An exposed strand edge, small greasy patches and a scattering of charges make an awkward surface to bind. A partner has to displace water from the backbone, replace the lost hydrogen bonds, and cover the hydrophobic side chains without burying an unpaired charge. That was the problem facing a nanobody against a bacterial polymerase nucleotidyl transferase domain-containing protein.

The target sequence, possibly a single domain of the protein: MTTISPKVEVSRDEIAAFCQRWQITEFALFGSILRDDFRPDSDVDVLVSFAPEAKWSLWDIIKMKEELKTKFSREVDFVEKECLRNPFRRYEILSTKQVIYAAQ

The starting nanobody: QVQLVQSGGGLVQAGGSLRLSCAASVRLSGIHRNGWYRQAPGKQRELVADILAAFIKIYADSGKGRFTISRDNAKNTVYLQMNRLKPEDTAVYYCHARYGPRGSGDAWGQGTQVTVSS

Co-folded model of the target and the binder:
């Protein structure tokens, strides 16, 4: 079903380069993008884990979101794994995510 | 238990095209992600292309611009169209699926040899 959104084709190597540049050790997609009920106006839900030494400001996070917005041609809901505090939400996201990039 | 049956490989001259097919025994539901991987002799299995449920397609650079992944939900079949084939594309190609409410279902096809002669 190609109801309206532009076709999204993403380079895995560009995602890997993005992750390496921002010290992301795991990059995953979750939410409706993984199911047939994804809507044309839905955001892309992204879950990331940073290397322990990464020290990113709020402005750095905004830059990351803008780069991903360009790659996915739509808004990105950027979620940091270590900031998931609610155990039920955390369990749901971690048990349903699809990893796109993982560092060695 | 989901079974994936592959077809469409073979021998082709450089510059030629092949279309690989991967048919699932039942319609996949819930979370589903389908991918094509390849393994050349002496090398590790590598991703060629993924397609997530809706319409997100992810390609490795090795086949960028030459390979297209697609899915026909009515036939429970995923395709890999490979154009402008090079001898470096010679490998065994495997399809892979993840499925189910948690995306924990996991199946691999049997493998299909693709040989590109110069």
């Amino acid at each position: 079903m190609t109801t309206i959104s532009p076709k999204v084709e993403v380079s895995r190597d560009e995602i890997a380069a993005f992750c390496q540049r921002w010290q992301i050790t795991e990059f995953a997609l979750f939410g409706s993008i993984l199911r047939d009920d994804f809507r044309p106006d839905s955001d892309v839900d992204v879950l990331v884990s940073f290397a322990p030494e990464a020290k990113w400001s709020l402005w750095d996070i905004i830059k990351m979101k803008e780069e991903l917005k360009t790659k996915f041609s739509r808004e990105v809901d950027f979620v940091e794994k270590e900031c998931l505090r609610n155990p039920f939400r955390r369990y749901e996201i971690l048990s349903t995510k699809q990893v796109i990039y993982a560092a060695q | 238990q989901v079974q994936l049956v592959q077809s469409g490989g073979g021998l082709v001259q450089a510059g030629g095209s092949l279309r690989l097919s991967c048919a699932a025994s039942v319609r996949l539901s819930g979370i589903h992600r389908n991918g094509w991987y390849r393994q050349a002799p002496g090398k590790q299995r590598e991703l060629v292309a993924d397609i997530l449920a809706a319409f997100i397609k992810i390609y490795a650079d090795s086949g960028k611009g030459r390979f297209t992944i697609s899915r026909d939900n009515a036939k429970n079949t995923v395709y890999l169209q490979m154009n402008r084939l090079k001898p470096e594309d010679t490998a065994v190609y495997y399809c892979h699926a993840r499925y189910g409410p948690r995306g924990s279902g996991d199946a691999w096809g049997q493998g299909t040899q693709v040989t590109v002669s110069s």

All structures here were predicted by computer, and each outcome was judged from the modelled interface rather than measured. Residues are numbered sequentially along each chain, not by an antibody scheme.

In the starting model, the nanobody's CDR2 ran alongside a target strand, pairing with the backbone of V8, V10 and R12. CDR1 lay against target L34 and D36, while CDR3 reached target E92 and S95. Every swap was made in the nanobody, always on the best design so far.

The first design combined G30->V, A54->D and R98->Y. G30 had grazed target L34 and R35, R98 had brushed target Q98, and A54 had no steady partner. The combination was predicted to be very harmful. The nanobody could no longer be placed reliably on the target, a change that the light original contacts did not explain.

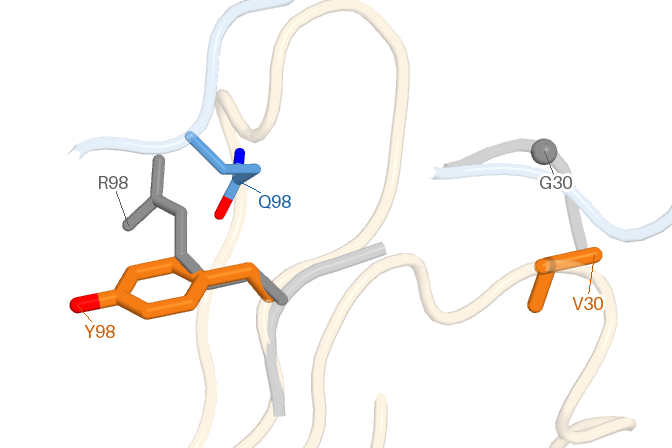
R98->Y and G30->V are overlaid on the earlier pose with target Q98, with old side chains in gray, new ones in orange and target residues in blue. Each close-up shows one of several predicted models, with close polar atoms joined by dashes; only those that persist from model to model count as bonds in the text.

Next came F55->R, I58->R and Y59->F, all in CDR2. F55 had rested against target S5, V8, F38 and R74, and I58 against target R12 and I100. Y59 had touched target E9 while pairing with the backbone of V10 and R12. These swaps were expected to hurt badly, and no dependable binding mode emerged. Putting arginines into hydrophobic contacts beside the target's own arginines was a plausible cause.

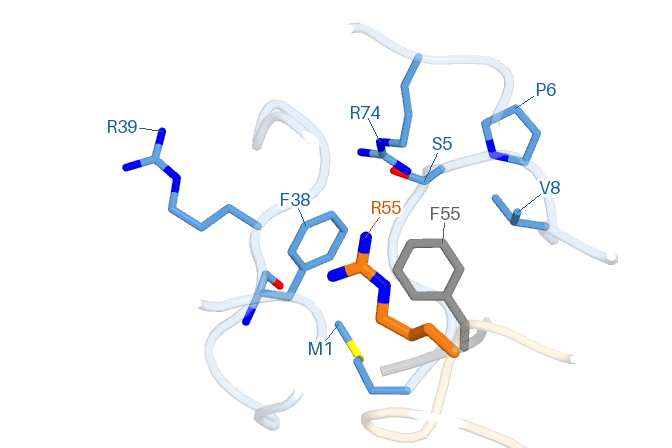
F55->R is laid onto the earlier pose near target S5, V8, F38 and R74.

Another design joined H32->T and F55->I with Y59->W. H32 had hydrogen-bonded to target D36 and the backbone of L34, while the aromatic residues had met target F38 and E9, among others. The predicted effect was strongly deleterious. With no trustworthy complex to inspect, the loss of the histidine could not be separated from the reshaping of CDR2.

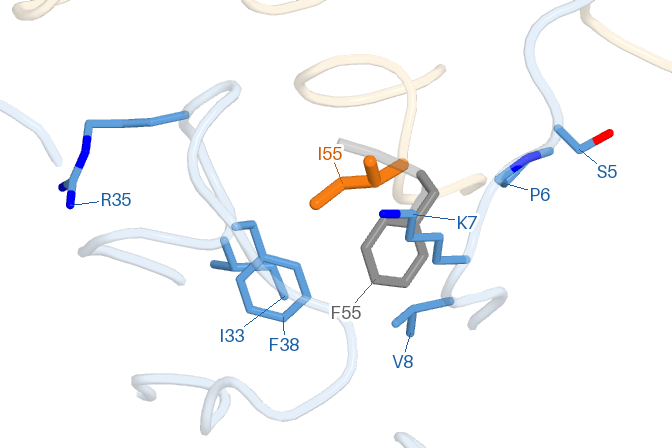
F55->I is shown with target S5, V8, I33 and F38.

I31->S, R33->Y and A53->N followed. I31 had nestled among target L34, T96 and Q98, and A53 against target L34 and R35. R33 had leaned on target Q98 and hydrogen-bonded to the backbone of V99. This set was predicted to be very harmful and left the binding mode unresolved. Polar replacements may have been poor company for the greasy target L34.

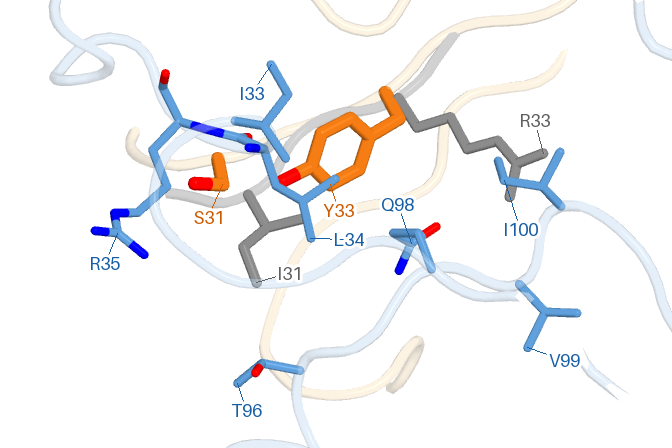
I31->S and R33->Y are overlaid on the earlier pose beside target L34, T96, Q98 and V99.

The pair I31->L and Y59->I changed the side chains lying on target L34 and E9, respectively. It was expected to hurt severely, and the model settled on no clear arrangement. Both replacements were hydrophobic, so shape may have mattered at one or both sites.

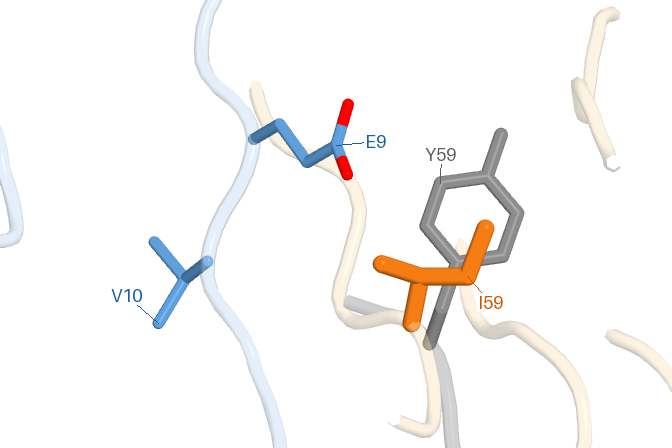
Y59->I appears with target E9 and V10.

Y59->G was then combined with R102->K. Y59 had lain along the target strand, and R102 had formed a salt bridge with target E92 and a hydrogen bond with S95. The result was predicted to be highly deleterious, with no reliable placement. Glycine could have loosened the paired backbone, while lysine kept arginine's charge but not its broad hydrogen-bonding group.

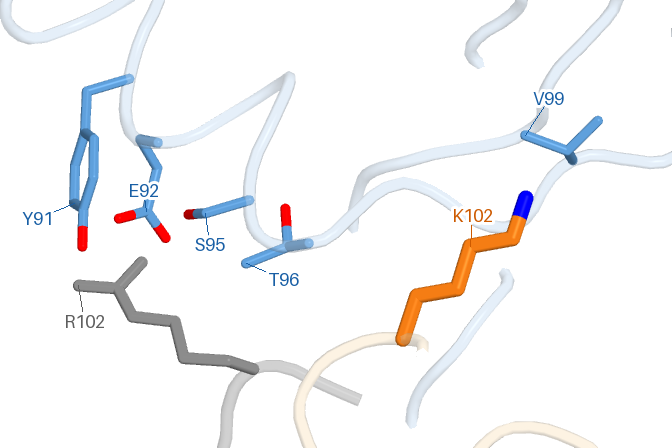
R102->K is laid onto the earlier pose near target Y91, E92 and S95.

A54->W and I58->F put aromatic rings at a position with no steady contact and at one touching target R12 and I100. Together they were predicted to be very harmful. No convincing complex formed, perhaps because one or both rings needed more room than CDR2 had.

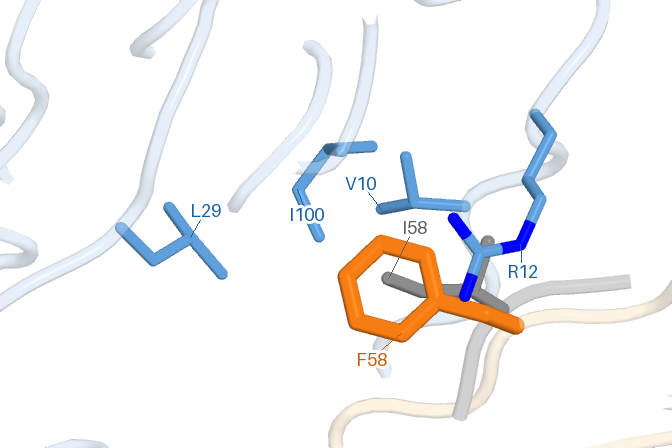
I58->F is shown with target V10, R12, L29 and I100.

The next design carried I31->V, R33->Y and Y59->K. I31 and R33 had both touched target Q98, and Y59 had covered target E9. These swaps were expected to hurt greatly, and the nanobody's position became uncertain. Lysine might in principle have paired with target E9, but any such attraction was evidently not enough.

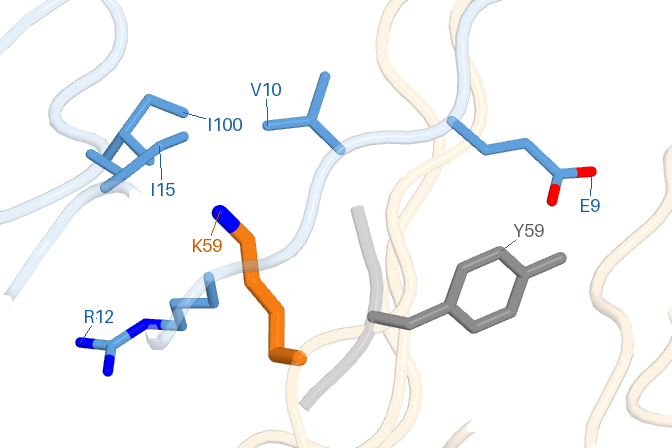
Y59->K is overlaid on the earlier pose with target E9, V10 and R12.

R33->Y and R98->H replaced arginines near target Q98, the first lying against it and the second only skimming it. The predicted effect was severely deleterious, again without a credible complex. Tyrosine may have been unable to reproduce R33's bond to the target backbone, though it was never tested alone.

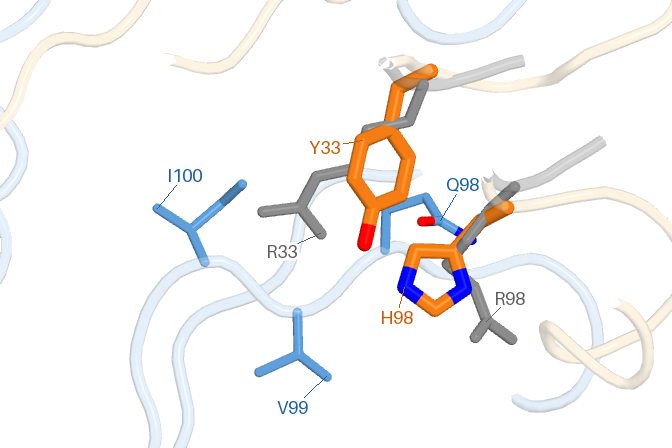
R33->Y and R98->H are laid onto the earlier pose by target Q98, V99 and I100.

A53->G, still made on the starting sequence, removed a methyl group that had touched target L34 and R35. It was predicted to be helpful, and this became the best design so far. G53 made only glancing contact with target I33 through D36. Binder N73 gained a hydrogen bond to target D36 as binder R27 lost its salt bridge there, and F55 traded target V8 for P40. Glycine's small size and flexibility probably let the loop settle differently.

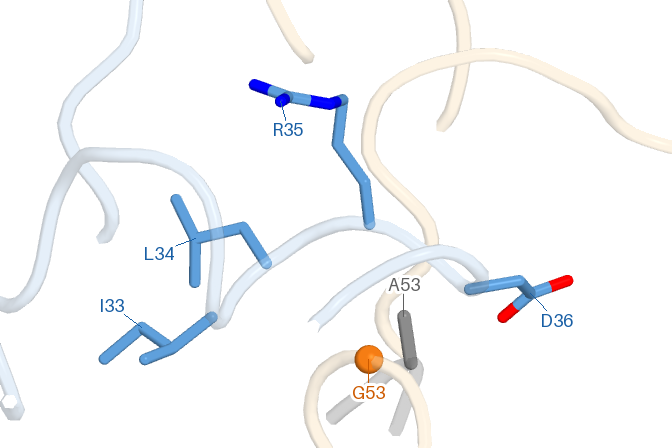
A53->G is shown beside target I33, L34, R35 and D36.

With G53 carried forward, a design added R33->Y, A54->F and R98->L. R33 had hydrogen-bonded to target Q98 and the V99 backbone, A54 now rested on target D36, and R98 still brushed target Q98. The trio was expected to hurt badly and gave no dependable structure. Crowding by the new rings was one possible reason.

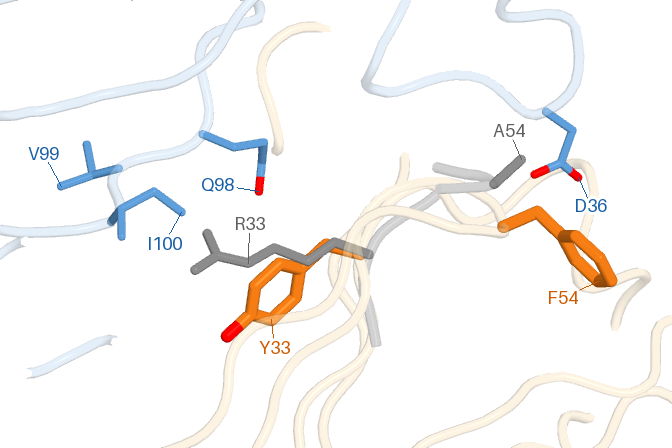
A54->F and R33->Y are overlaid on the earlier pose with target D36, Q98 and V99.

Y59->P came with R102->H. Y59 had paired with the target strand, while R102 had touched target Y91 and T96 and hydrogen-bonded to S95. This was predicted to be very harmful, and no binding mode stood out. Proline lacks a backbone NH, so it likely disrupted the strand pairing, and histidine may also have been too short.

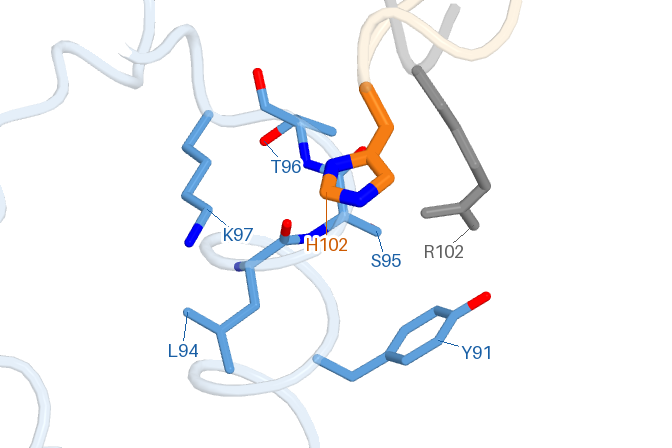
R102->H is laid onto the earlier pose near target Y91, S95 and T96.

I58->E and Y59->S altered neighbors that had covered target R12, I100 and E9. The pair was predicted to be strongly deleterious, leaving the complex poorly defined. Although glutamate could complement target R12, losing so much nonpolar surface probably cost more than that attraction could repay.

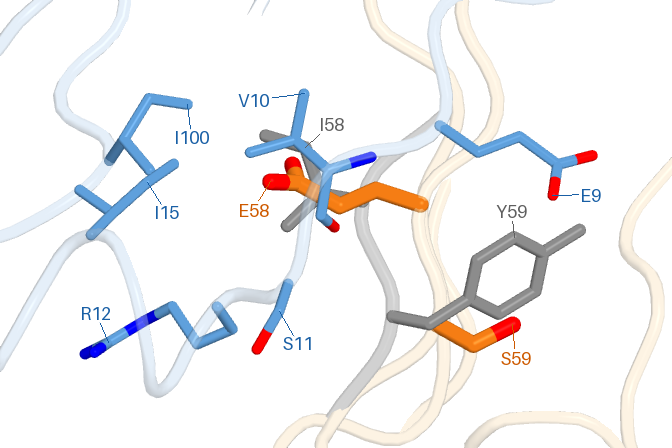
I58->E and Y59->S are overlaid on the earlier pose with target E9, V10, R12 and I100.

G53->R, I58->E and R102->H were tried together. G53 had skimmed the target around L34, I58 had met target R12 and I100, and R102 had bonded to target S95. The combination was expected to hurt severely, and it could not be positioned with confidence. A long arginine in a spot that suited glycine was one suspect among the three.

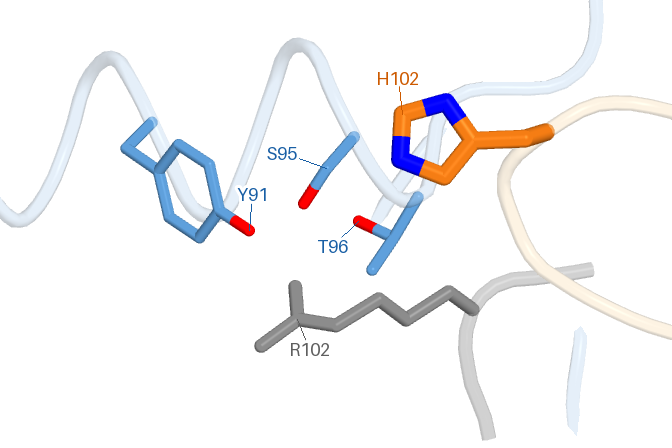
R102->H is laid onto the earlier pose beside target Y91, S95 and T96.

A54->P and Y59->F changed a residue resting on target D36 and another lying over target E9. They were predicted to be beneficial, and both joined G53 in the best design so far. P54 touched target R35, D36 and F38, while F59 kept the E9 contact and the backbone pairing. Binder I51 reached target P6, and F55 regained target V8 and bonded to the K7 backbone, although N73 lost its bond to target D36. Proline may have held the loop in a useful shape, but neither swap was isolated. The earlier setback involving Y59->F now looked more likely to have come from the accompanying arginines.

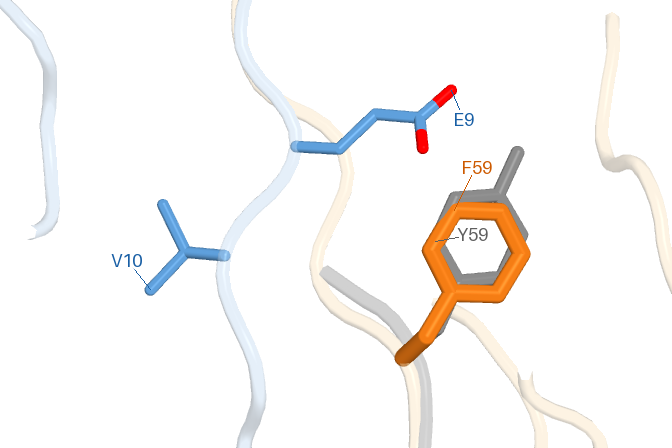
Y59->F appears with target E9 and V10.

On that background came R33->V, I56->L and I58->L. R33 had hydrogen-bonded to target Q98 and V99, I56 had touched target I33 and F72, and I58 had touched target R12 and I100. The set was expected to help, and all three entered the best design so far. Both leucines kept those partners and added target V10, with L56 also reaching V8. V33 still lay against target Q98 without the hydrogen bonds, while binder R98 now bonded to target Q98 and the backbone of S95 and K97. The gain may have come from fuller hydrophobic packing, from valine making room for R98, or from both.

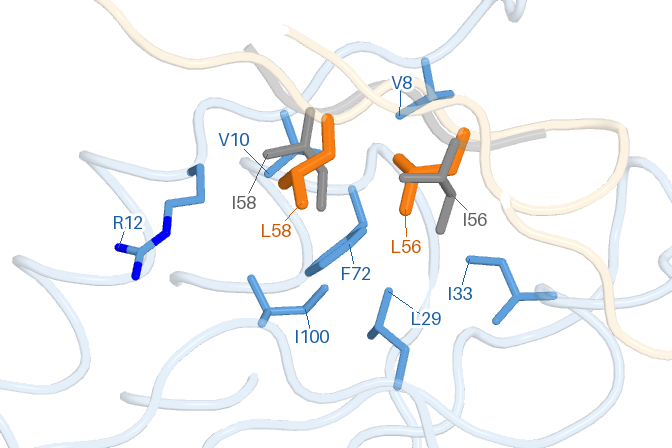
I56->L and I58->L are shown among target V8, V10, R12, I33, F72 and I100.

G100->R placed a long, charged side chain at a CDR3 position that had no steady target contact. It was predicted to be harmful and was not kept. R100 only grazed target T96 and Q98. Meanwhile, binder H32 lost its backbone bond to target L34, I31 lost target T96, and P54 exchanged target F38 for R35. The arginine seemed to unsettle CDR1 while adding little of its own.

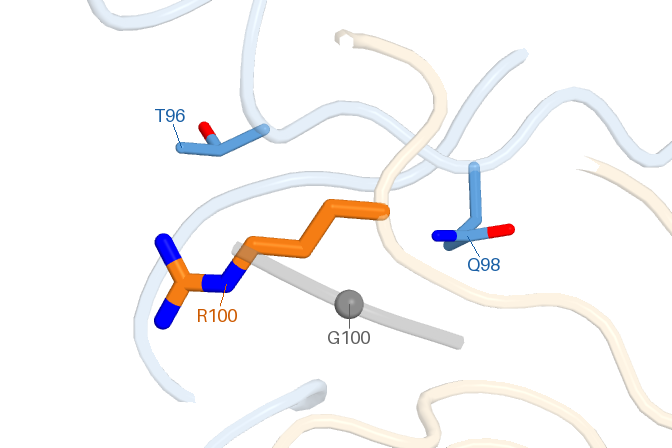
G100->R is shown near target T96 and Q98, with the old binder laid onto the new pose.

Another design combined K57->I, F59->Y and G100->R. K57 had touched target P6 and formed a salt bridge with E9, F59 had covered target E9 through S11, and G100 had no regular partner. The predicted effect was deleterious, so the swaps were dropped. The strand pairing survived, but the nanobody shifted, the salt bridge vanished, and Y59 lay against target E9 alone. CDR1 again lost its backbone bond to target L34, suggesting that R100 was at least partly responsible.

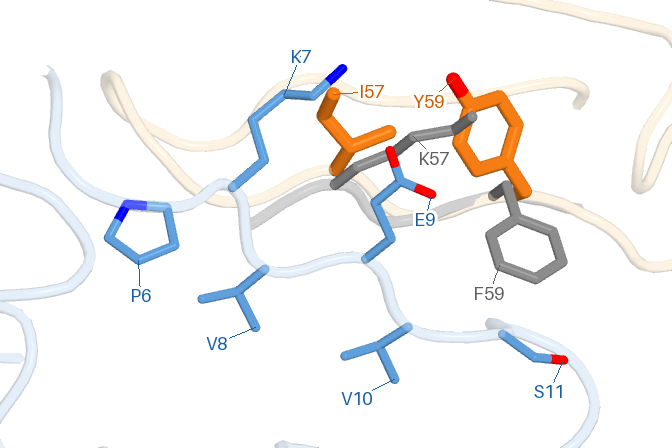
F59->Y and K57->I appear along target P6 through S11.

R102->M replaced the arginine that had rested on target Y91 and hydrogen-bonded to S95. This single swap was predicted to be very harmful. Methionine touched target S95 without bonding to it, and the nanobody shifted, costing CDR1 contacts with target L34 and T96 as H32 moved onto target Q98. The arginine's polar tip probably helped to hold the whole binder in its orientation.

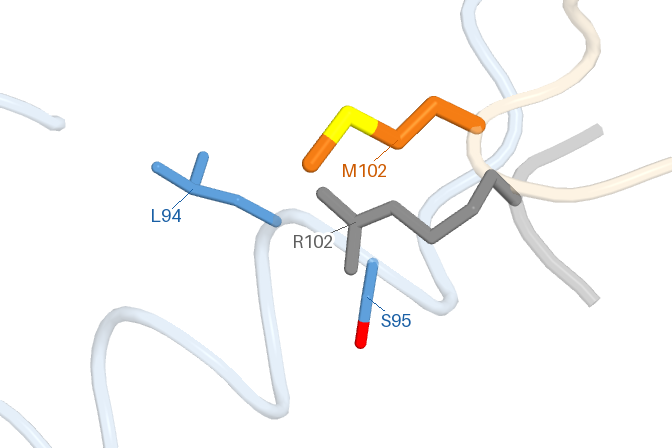
R102->M is shown by target L94 and S95, with the old binder laid onto the new pose.

The best design overall carried R33->V, A53->G, A54->P, I56->L, I58->L and Y59->F. It was predicted to be far better than the start, with a confidently modelled interface.

Its sequence: QVQLVQSGGGLVQAGGSLRLSCAASVRLSGIHVNGWYRQAPGKQRELVADILGPFLKLFADSGKGRFTISRDNAKNTVYLQMNRLKPEDTAVYYCHARYGPRGSGDAWGQGTQVTVSS

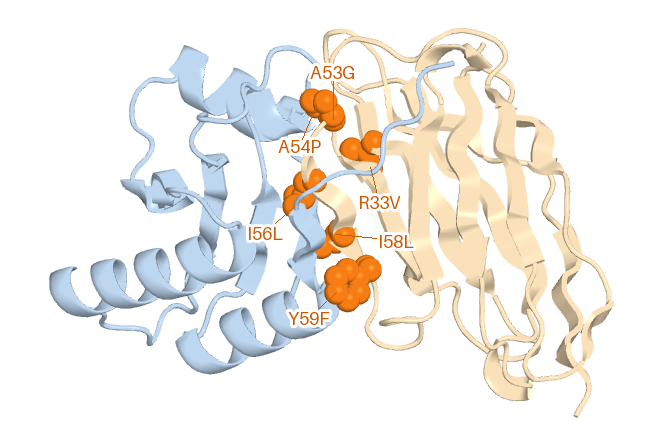
The final complex is shown with the target in pale blue, the binder in pale orange and the side chains that differ from the start as orange spheres.

Overall, the predictions favored a binder whose positions 55, 57 and 59 paired with the backbone of target V8, V10 and R12. Around that pairing they favored phenylalanines at 55 and 59, a lysine at 57 facing target E9, and leucines at 56 and 58 covering target V10, I33, F72 and I100. Glycine at 53 and proline at 54 suited the loop leading into this stretch. On the flanks, binder I31 and H32 held target L34, and a compact V33 accompanied R98's hydrogen bonds around target Q98. Arginine at 102, bonded to target S95, was the side chain with the clearest case for being kept.

The predictions argued against methionine at binder position 102 and arginine at 100, each tested alone. With less certainty, because the swaps came in groups, they also disfavored charges at 55 or 58, larger residues at 53, aromatic rings at 33, 54 or 58, and every replacement tried at 59 outside phenylalanine and tyrosine. In these models, the target preferred an intact strand pairing, closely fitted nonpolar side chains beside it, and hydrogen-bonding anchors at the edges.